Our target was YdeA, a putative protease from Bacillales. The site on it comprised a strand near the start of the chain, the glycine-containing loop that follows, and a largely nonpolar surface formed by several helices.

Here is the target sequence: MNVTLESKDLLILPGGTTWGEEIHQPILERIGQALKLGTIVAAICGATDALANMGYLDTRKHTSNNLEYTKMVCPNYKGEKFYELGSAVSDANLVTASGIAPLEFAMEVLKKIDVFTPDTLHSWYNLNKTHKPEYFFQLMNSIKK

We began with this 63-residue minibinder: MKKKLDLDIDGKELDLSNPEDQLELMEIINAMAKYEADDGEIVELSVRAKKGKKIKVKFYLRR

Computed backbone of the complex, before any changes:
Amino acid sequence: MNVTLESKDLLILPGGTTWGEEIHQPILERIGQALKLGTIVAAICGATDALANMGYLDTRKHTSNNLEYTKMVCPNYKGEKFYELGSAVSDANLVTASGIAPLEFAMEVLKKIDVFTPDTLHSWYNLNKTHKPEYFFQLMNSIKK
Amino acid sequence: MKKKLDLDIDGKELDLSNPEDQLELMEIINAMAKYEADDGEIVELSVRAKKGKKIKVKFYLRR
């Protein structure tokens, strides 16, 4: 894999069941230095376990699908004391989330991009969570300015 | 099951001074949160925020 990760970048790692395969090792190795440079890395579902097994969650607040599953499948993981129960967890330039919470993951990613107002993000989140029309109008009003 | 990414995003440039581009960015990120990859290449989305701030959003996904 020929990929460049710069300190201003945001990298999204999608879910999947194949993160343990060697084809993903090049990006996983690149992520370690990227995190040190301040690159924003966001991982959901199986991607969180991939980061866990690389040691990248050992000193950063994070979550995953299930702590006991992470411990079972990630022999290199030492980050249990930083594990938080929750749908999505943000710590500095890292976002991690359970695979059952894609909306909450997206919300944390949009916060890290840091170009949206709180009103825009809250309206967008609540529209997608509830489908109530008042949030559509709130969202449209927030982005017109 | 279905993990189709329906968005043509590689090389796309969004300008967040445009409300439609703000909505599109949120839609892309939301779609990516549901995407599953088997192997991957990086694709890039360039975002120009208000006041000239530039961000590259990179997705590790299959073409």
């Amino acid at each position: 894999m020929n990929v460049t990760l710069e300190s201003k970048d945001l990298l999204i790692l999608p879910g999947g069941t194949t993160w343990g395969e060697e084809i993903h090792q090049p990006i996983l190795e690149r992520i370690g230095q990227a995190l040190k440079l301040g690159t924003i890395v966001a991982a959901i579902c199986g991607a969180t376990d991939a980061l866990a097994n690389m040691g990248y969650l050992d000193t950063r607040k994070h979550t995953s699908n299930n702590l006991e599953y992470t411990k079972m499948v990630c022999p290199n993981y030492k980050g249990e004391k930083f594990y938080e129960l929750g749908s999505a967890v943000s710590d500095a330039n890292l976002v991690t989330a359970s695979g059952i919470a894609p909306l909450e993951f997206a919300m944390e990613v949009l916060k890290k991009i840091d170009v949206f107002t709180p009103d825009t993000l809250h309206s967008w989140y609540n529209l997608n969570k509830t489908h109530k029309p008042e949030y559509f109008f709130q969202l449209m009003n927030s982005i017109k300015k | 099951m279905k993990k189709k990414l329906d968005l043509d995003i590689d090389g796309k440039e969004l300008d967040l001074s445009n409300p439609e581009d703000q909505l599109e960015l949120m839609e892309i990120i939301n779609a990516m949160a549901k995407y599953e990859a088997d192997d991957g290449e990086i694709v890039e989305l360039s975002v120009r925020a208000k006041k000239g701030k530039k961000i590259k959003v990179k997705f590790y996904l299959r073409r």

The binder laid its helix against the target's helices and paired its third strand with target L10 and I12. Every structure and every change in binding that follows was computed, and none was measured. Each mutant was made from the best design up to that point, which I'll call the template.

## Mutant 1: P19A

P19A replaced a proline in the binder's helix that rested on target I143. The mutant was a comparable predicted binder, so the template stood. Alanine reached I143 too, suggesting that this contact did not need the proline ring.

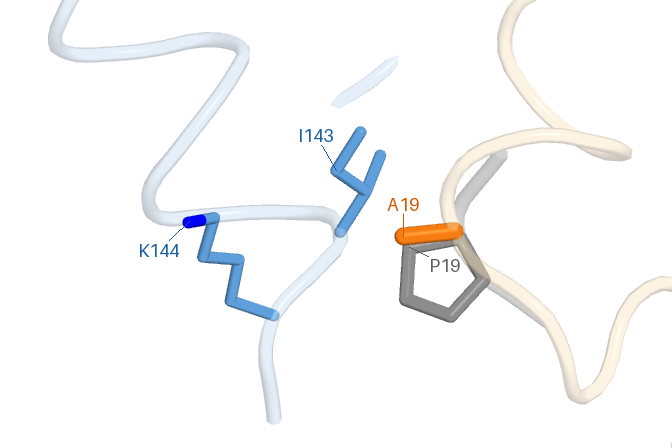
P19A near target I143 and K144, with the old side chain gray, the new one orange and target residues blue. Here and below, any dashes link polar atoms that lie close in one sampled model; a bond that most other predictions lack is treated as absent in the text.

## Mutant 2: K58V

On the third strand, K58V removed a lysine that formed a salt bridge with target D9 and a hydrogen bond to the backbone of T4. Predicted binding held level, and lysine stayed. Valine met target V3, L5 and L11 while preserving the backbone pairing with L10 and I12. Perhaps nonpolar packing made up for the lost polar contacts.

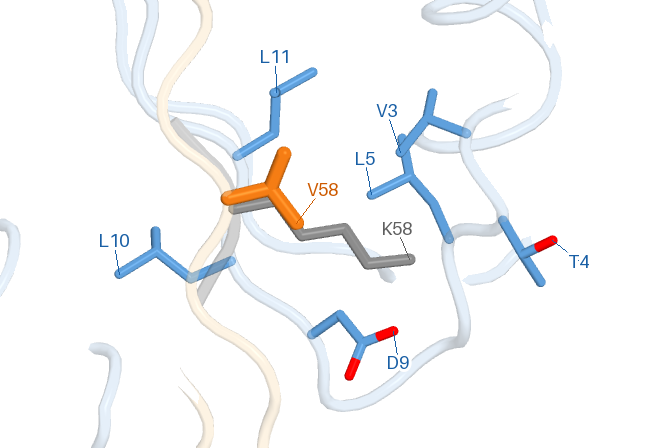
K58V among target V3, T4, L5, D9, L10 and L11.

## Mutant 3: L23F

Back in the helix, L23F enlarged a leucine that lay against target L139, M140 and I143. This was neither a better nor a poorer predicted binder, and it was set aside. The ring found the same partners, so its extra bulk apparently added little.

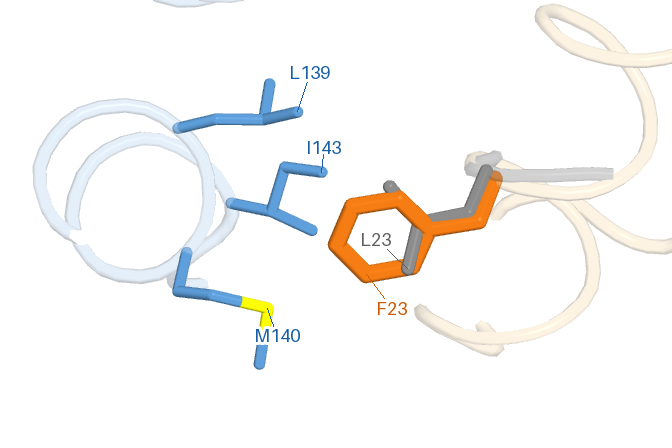
L23F beside target L139, M140 and I143.

## Mutant 4: K34N

At the end of the helix, K34N shortened a lysine that touched target P102. The result was an equivalent predicted binder, leaving the template unchanged. Asparagine also touched P102, which suggested that the positive charge mattered little.

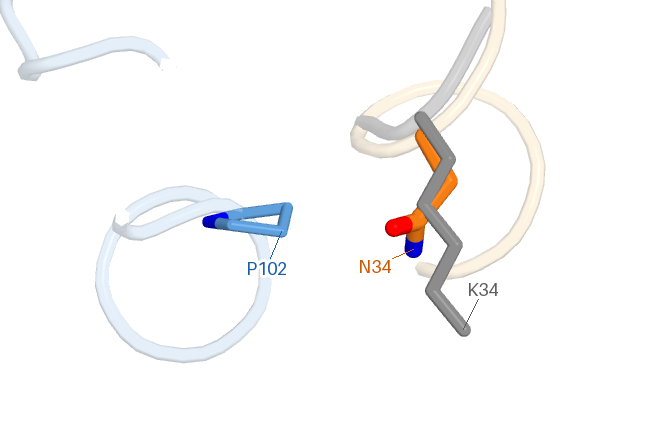
K34N next to target P102.

## Mutant 5: K3R

K3R exchanged one positive residue for another in a binder loop that had no stable contact with the target. Predicted binding hardly moved, and the substitution was dropped. Arginine found no lasting partner either, probably because it sat too far away.

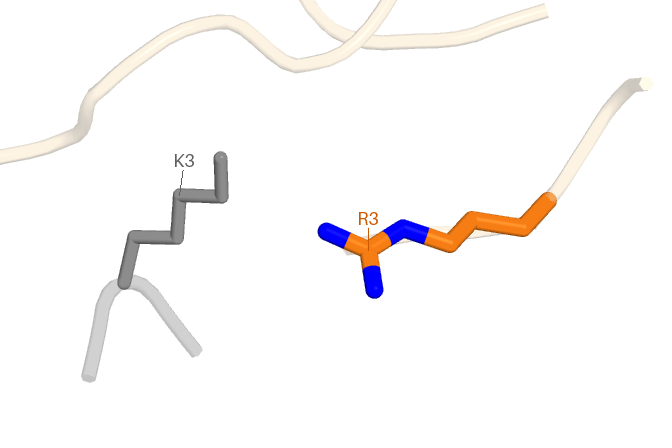
K3R, with the old binder overlaid on the new pose and no target residue near enough to draw.

## Mutant 6: A37S

In the loop after the helix, A37S added a hydroxyl to a residue whose backbone hydrogen-bonded to that of target G15. We got a similar predicted binder and kept alanine. Serine retained the bond, as one might expect of a backbone contact, although binder Y35 lost its own bond to G15.

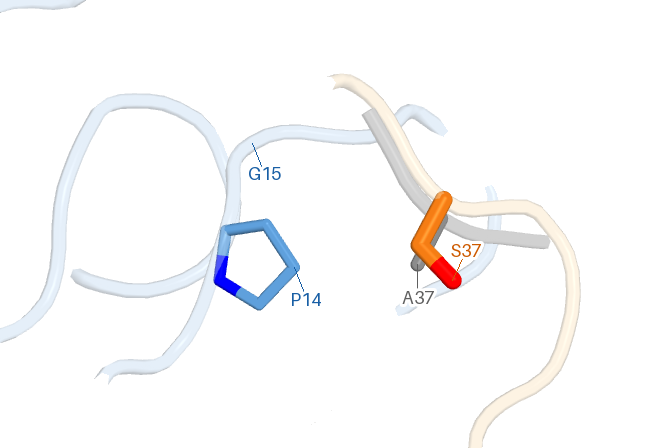
A37S alongside target P14 and G15.

## Mutant 7: K56H

K56H altered a third-strand residue paired, backbone to backbone, with target L10. As a predicted binder the mutant was on a par with the template, which remained. Histidine made the same pairing, so the strand seemed to accommodate either side chain.

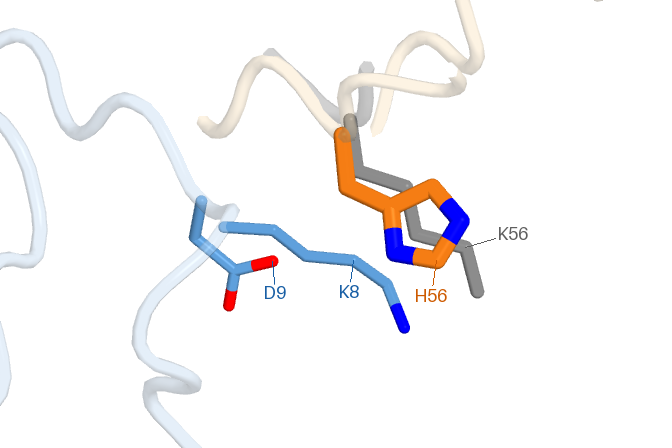
K56H near target K8 and D9.

## Mutant 8: L16I

Just before the helix, L16I moved the branch point of a loop side chain that leaned on target V115. The prediction was essentially unchanged, and so was the template. Isoleucine still met V115, presumably offering much the same nonpolar surface.

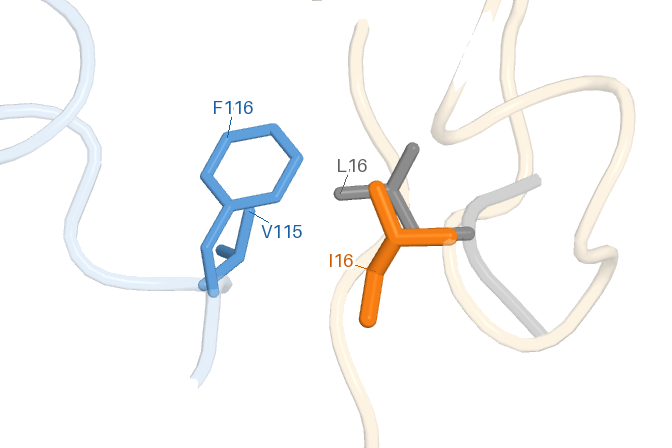
L16I beside target V115 and F116.

## Mutant 9: E36F

E36F put an aromatic ring in place of a loop glutamate lying against target G15. It gave a comparable predicted binder and went no further. Phenylalanine covered target G15 and G16, but contacts disappeared elsewhere, including the bond from binder Y35 to target G15. These changes may have cancelled out.

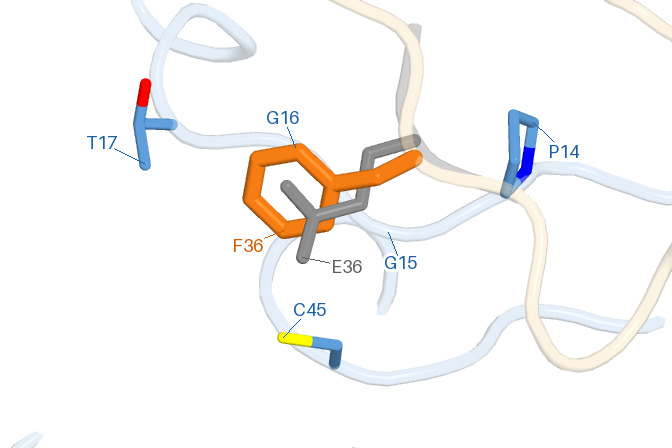
E36F with target P14, G15, G16, T17 and C45.

## Mutant 10: N30W

Within the helix, N30W replaced a small polar asparagine whose only steady partner was target W124. This mutant was a better predicted binder, and it became the template.

Consider how far the tryptophan reached: it kept target W124 and added P102, L103, A106 and N128. Its broad, mostly nonpolar indole probably filled space between the target's helices that asparagine had left open. The surroundings adjusted as well. Binder E27 gained a hydrogen bond to target W124, and binder I29 traded target I113 for I12, while binder D38 and D39 loosened their hold on target H24 and I23. The benefit may therefore have involved more than the ring's own contacts.

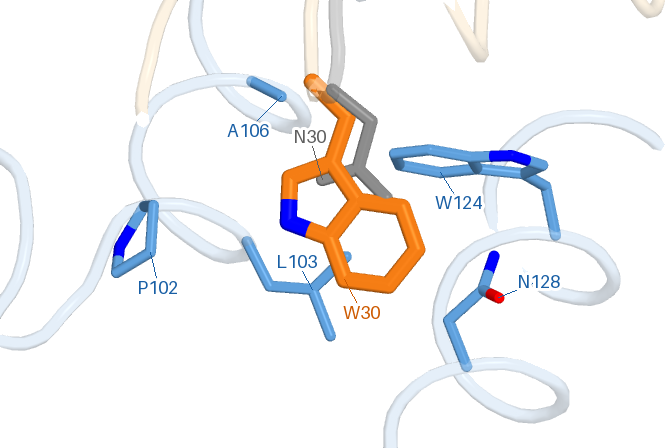
N30W among target P102, L103, A106, W124 and N128.

## Mutant 11: D39E

With W30 now in the binder, D39E lengthened a loop aspartate that only grazed target H24. Predicted binding stayed about where it was, and aspartate was retained. Glutamate reached target I23, but a charged side chain against a nonpolar one probably offered little.

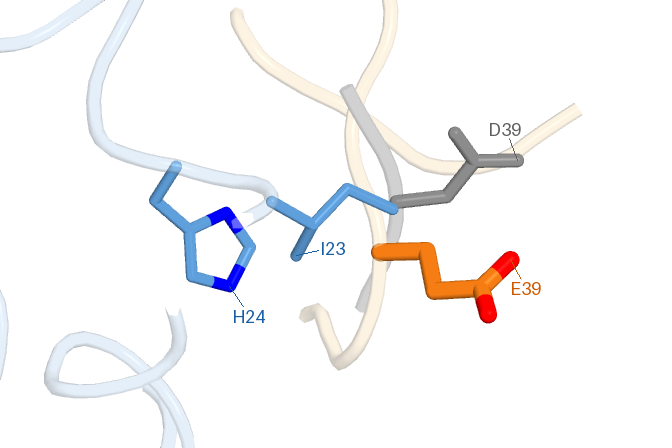
D39E near target I23 and H24.

## Mutant 12: A37W

A37W brought a bulky side chain to the loop position whose backbone bonded to target G15. The mutant was no better or poorer as a predicted binder and was not adopted. Tryptophan lay on target P14, while its G15 bond and binder Y35's contact with P14 both vanished. That looked like an even trade.

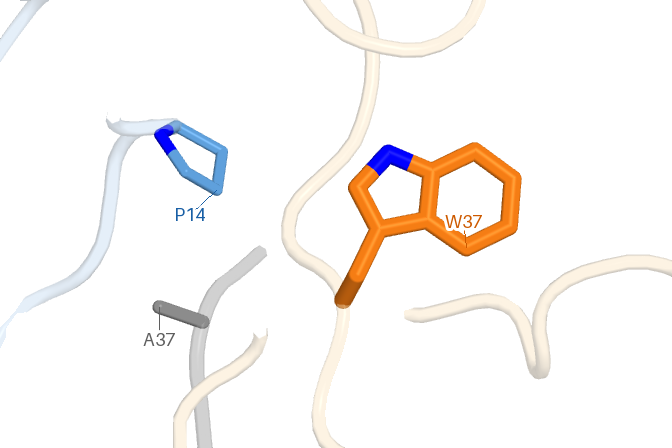
A37W beside target P14, with the old binder superimposed on the new pose.

## Mutant 13: K34F

K34F took us back to the lysine at the end of the helix, which touched target P102. Out came a better predicted binder, and the template now carried both W30 and F34.

Phenylalanine still had only P102 as a partner, and binder Y35 lost its contact with target P14, so the contacts alone did not explain the gain. Aromatic rings often stack well against proline, however, and the quality of that contact may have improved. This would also fit asparagine's lack of effect, since it removed the charge without supplying a ring, although it was tried on the earlier template.

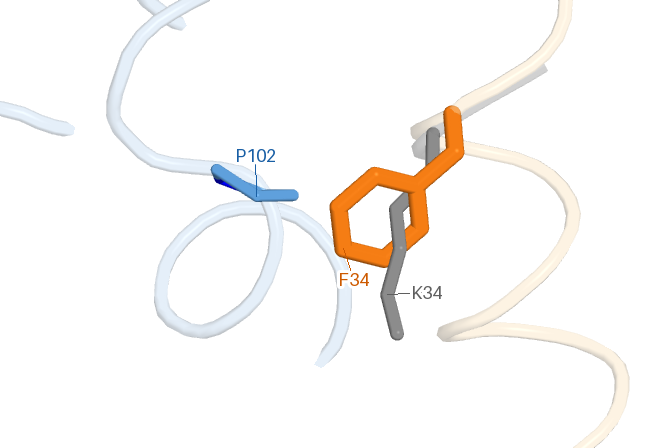
K34F next to target P102.

## Mutant 14: M26L

M26L placed a branched side chain in the middle of the helix, where methionine touched target L110, F116, T120 and W124. The two designs were similar predicted binders, so methionine stayed. Leucine lost T120 but held the others, which apparently sufficed.

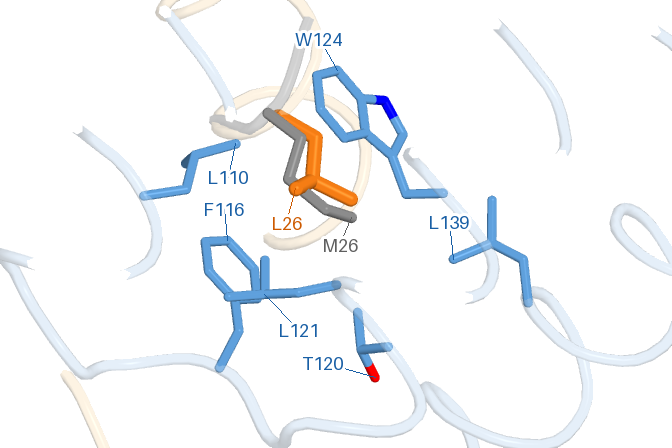
M26L among target L110, F116, T120, L121, W124 and L139.

## Mutant 15: Q22M

One helical turn earlier, Q22M removed the amide from a residue resting on target F116 and I143. Predicted binding showed no real shift, and the template was kept. Methionine had the same neighbors, so glutamine's carbon chain may already have supplied the useful packing.

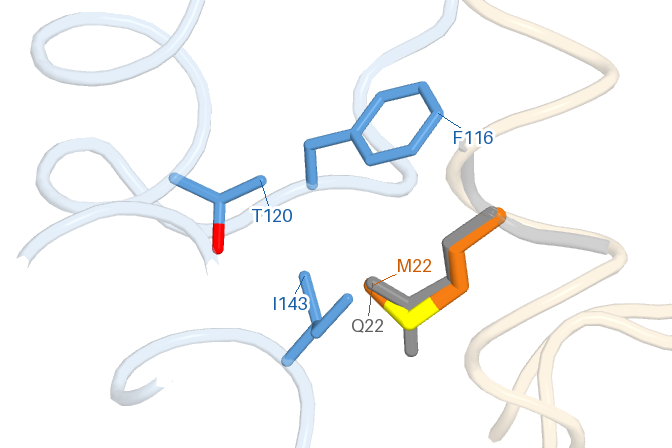
Q22M with target F116, T120 and I143.

## Mutant 16: L25Q

L25Q introduced an amide where a leucine of the helix sat against target F116. This made a poorer predicted binder, and it was discarded.

Notice that glutamine still touched F116 and even added target I113. The likely cost was placing a polar group against nonpolar side chains, which cannot replace its hydrogen bonds to water. Contacts also shifted elsewhere, with binder I29 leaving target I12 and binder A49 leaving target V115, and that may have contributed.

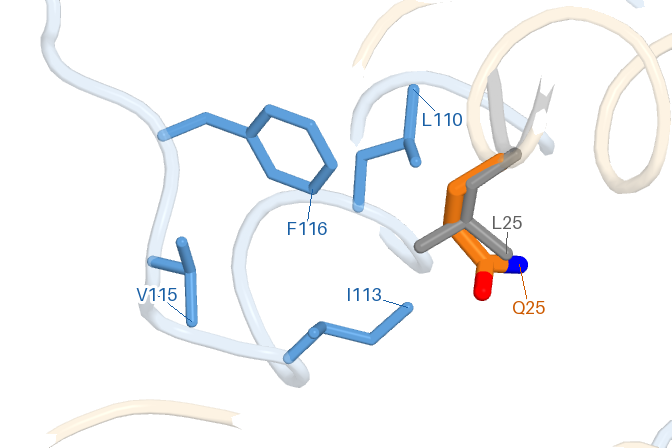
L25Q near target L110, I113, V115 and F116.

## Mutant 17: A33G

A33G took the methyl group from a helix alanine nestled against target P102 and F105. The mutant was a roughly equal predicted binder, and alanine remained. Glycine merely brushed those residues and target I44. The contacts did not explain why this loss was tolerated.

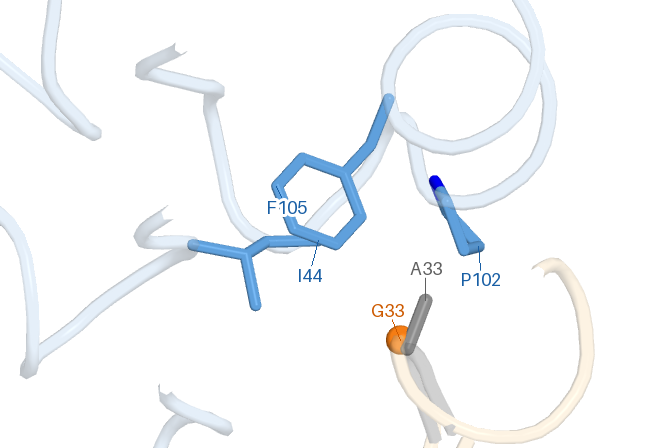
A33G beside target I44, P102 and F105.

## Mutant 18: L25F

L25F swapped the helix leucine on target F116 for an aromatic residue. As a predicted binder it matched the template, without replacing it. Phenylalanine touched target I113 and F116, just as glutamine had. The same partners with a different outcome suggested that nonpolar character was what counted here.

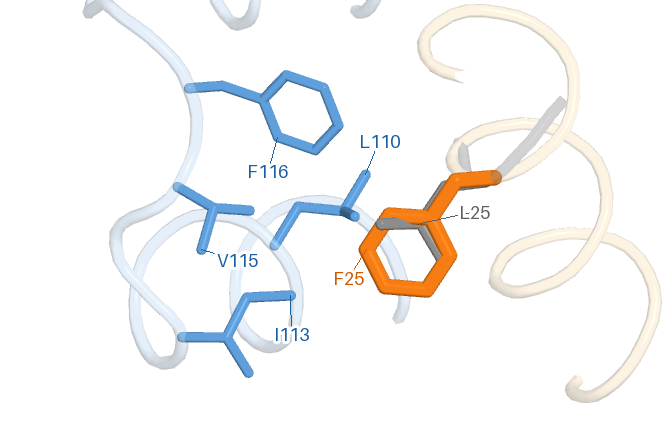
L25F near target L110, I113, V115 and F116.

## Mutant 19: M26Q

M26Q put an amide in place of the helix methionine that contacted target L110, F116, T120 and W124. Predicted binding was much the same, and the template held. Like leucine, glutamine kept all of these but T120. This position seemed more tolerant of polarity than position 25, though the contacts did not show why.

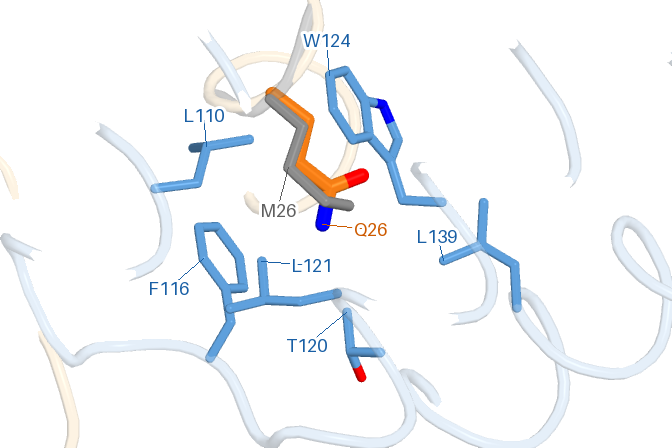
M26Q among target L110, F116, T120, L121, W124 and L139.

## What the predictions favored

The best design combined N30W and K34F, and it was a far better predicted binder than the starting one.

Here is its sequence: MKKKLDLDIDGKELDLSNPEDQLELMEIIWAMAFYEADDGEIVELSVRAKKGKKIKVKFYLRR

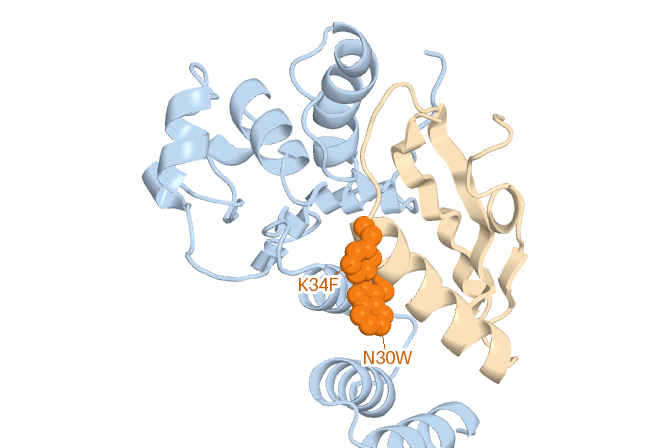
The final complex, with the target pale blue, the binder pale orange and the side chains changed by N30W and K34F as orange spheres.

So what did this target want? The modelled interface rested mainly on a strand and a helix. In the binder's strand, K56, K58 and Y60 paired through their backbones with target L10 and I12, and that pairing survived substitutions at 56 and 58. Binder Y60 also lay against target L13, W19 and I27 and hydrogen-bonded to H24, but it was never varied. In the binder's helix, positions 22, 23, 25, 26, 29, 30, 33 and 34 covered the target's largely nonpolar helical surface.

The predictions favored a large aromatic side chain at binder position 30, spanning target P102 to W124, and another aromatic at 34, against target P102. At binder position 25 they favored a nonpolar residue against target F116, either leucine or phenylalanine, while position 26 accepted methionine, leucine or glutamine. Added aromatic bulk brought no predicted gain at binder position 23 or at loop positions 36 and 37. What they advised against was a polar side chain such as glutamine at binder position 25, facing target I113 and F116.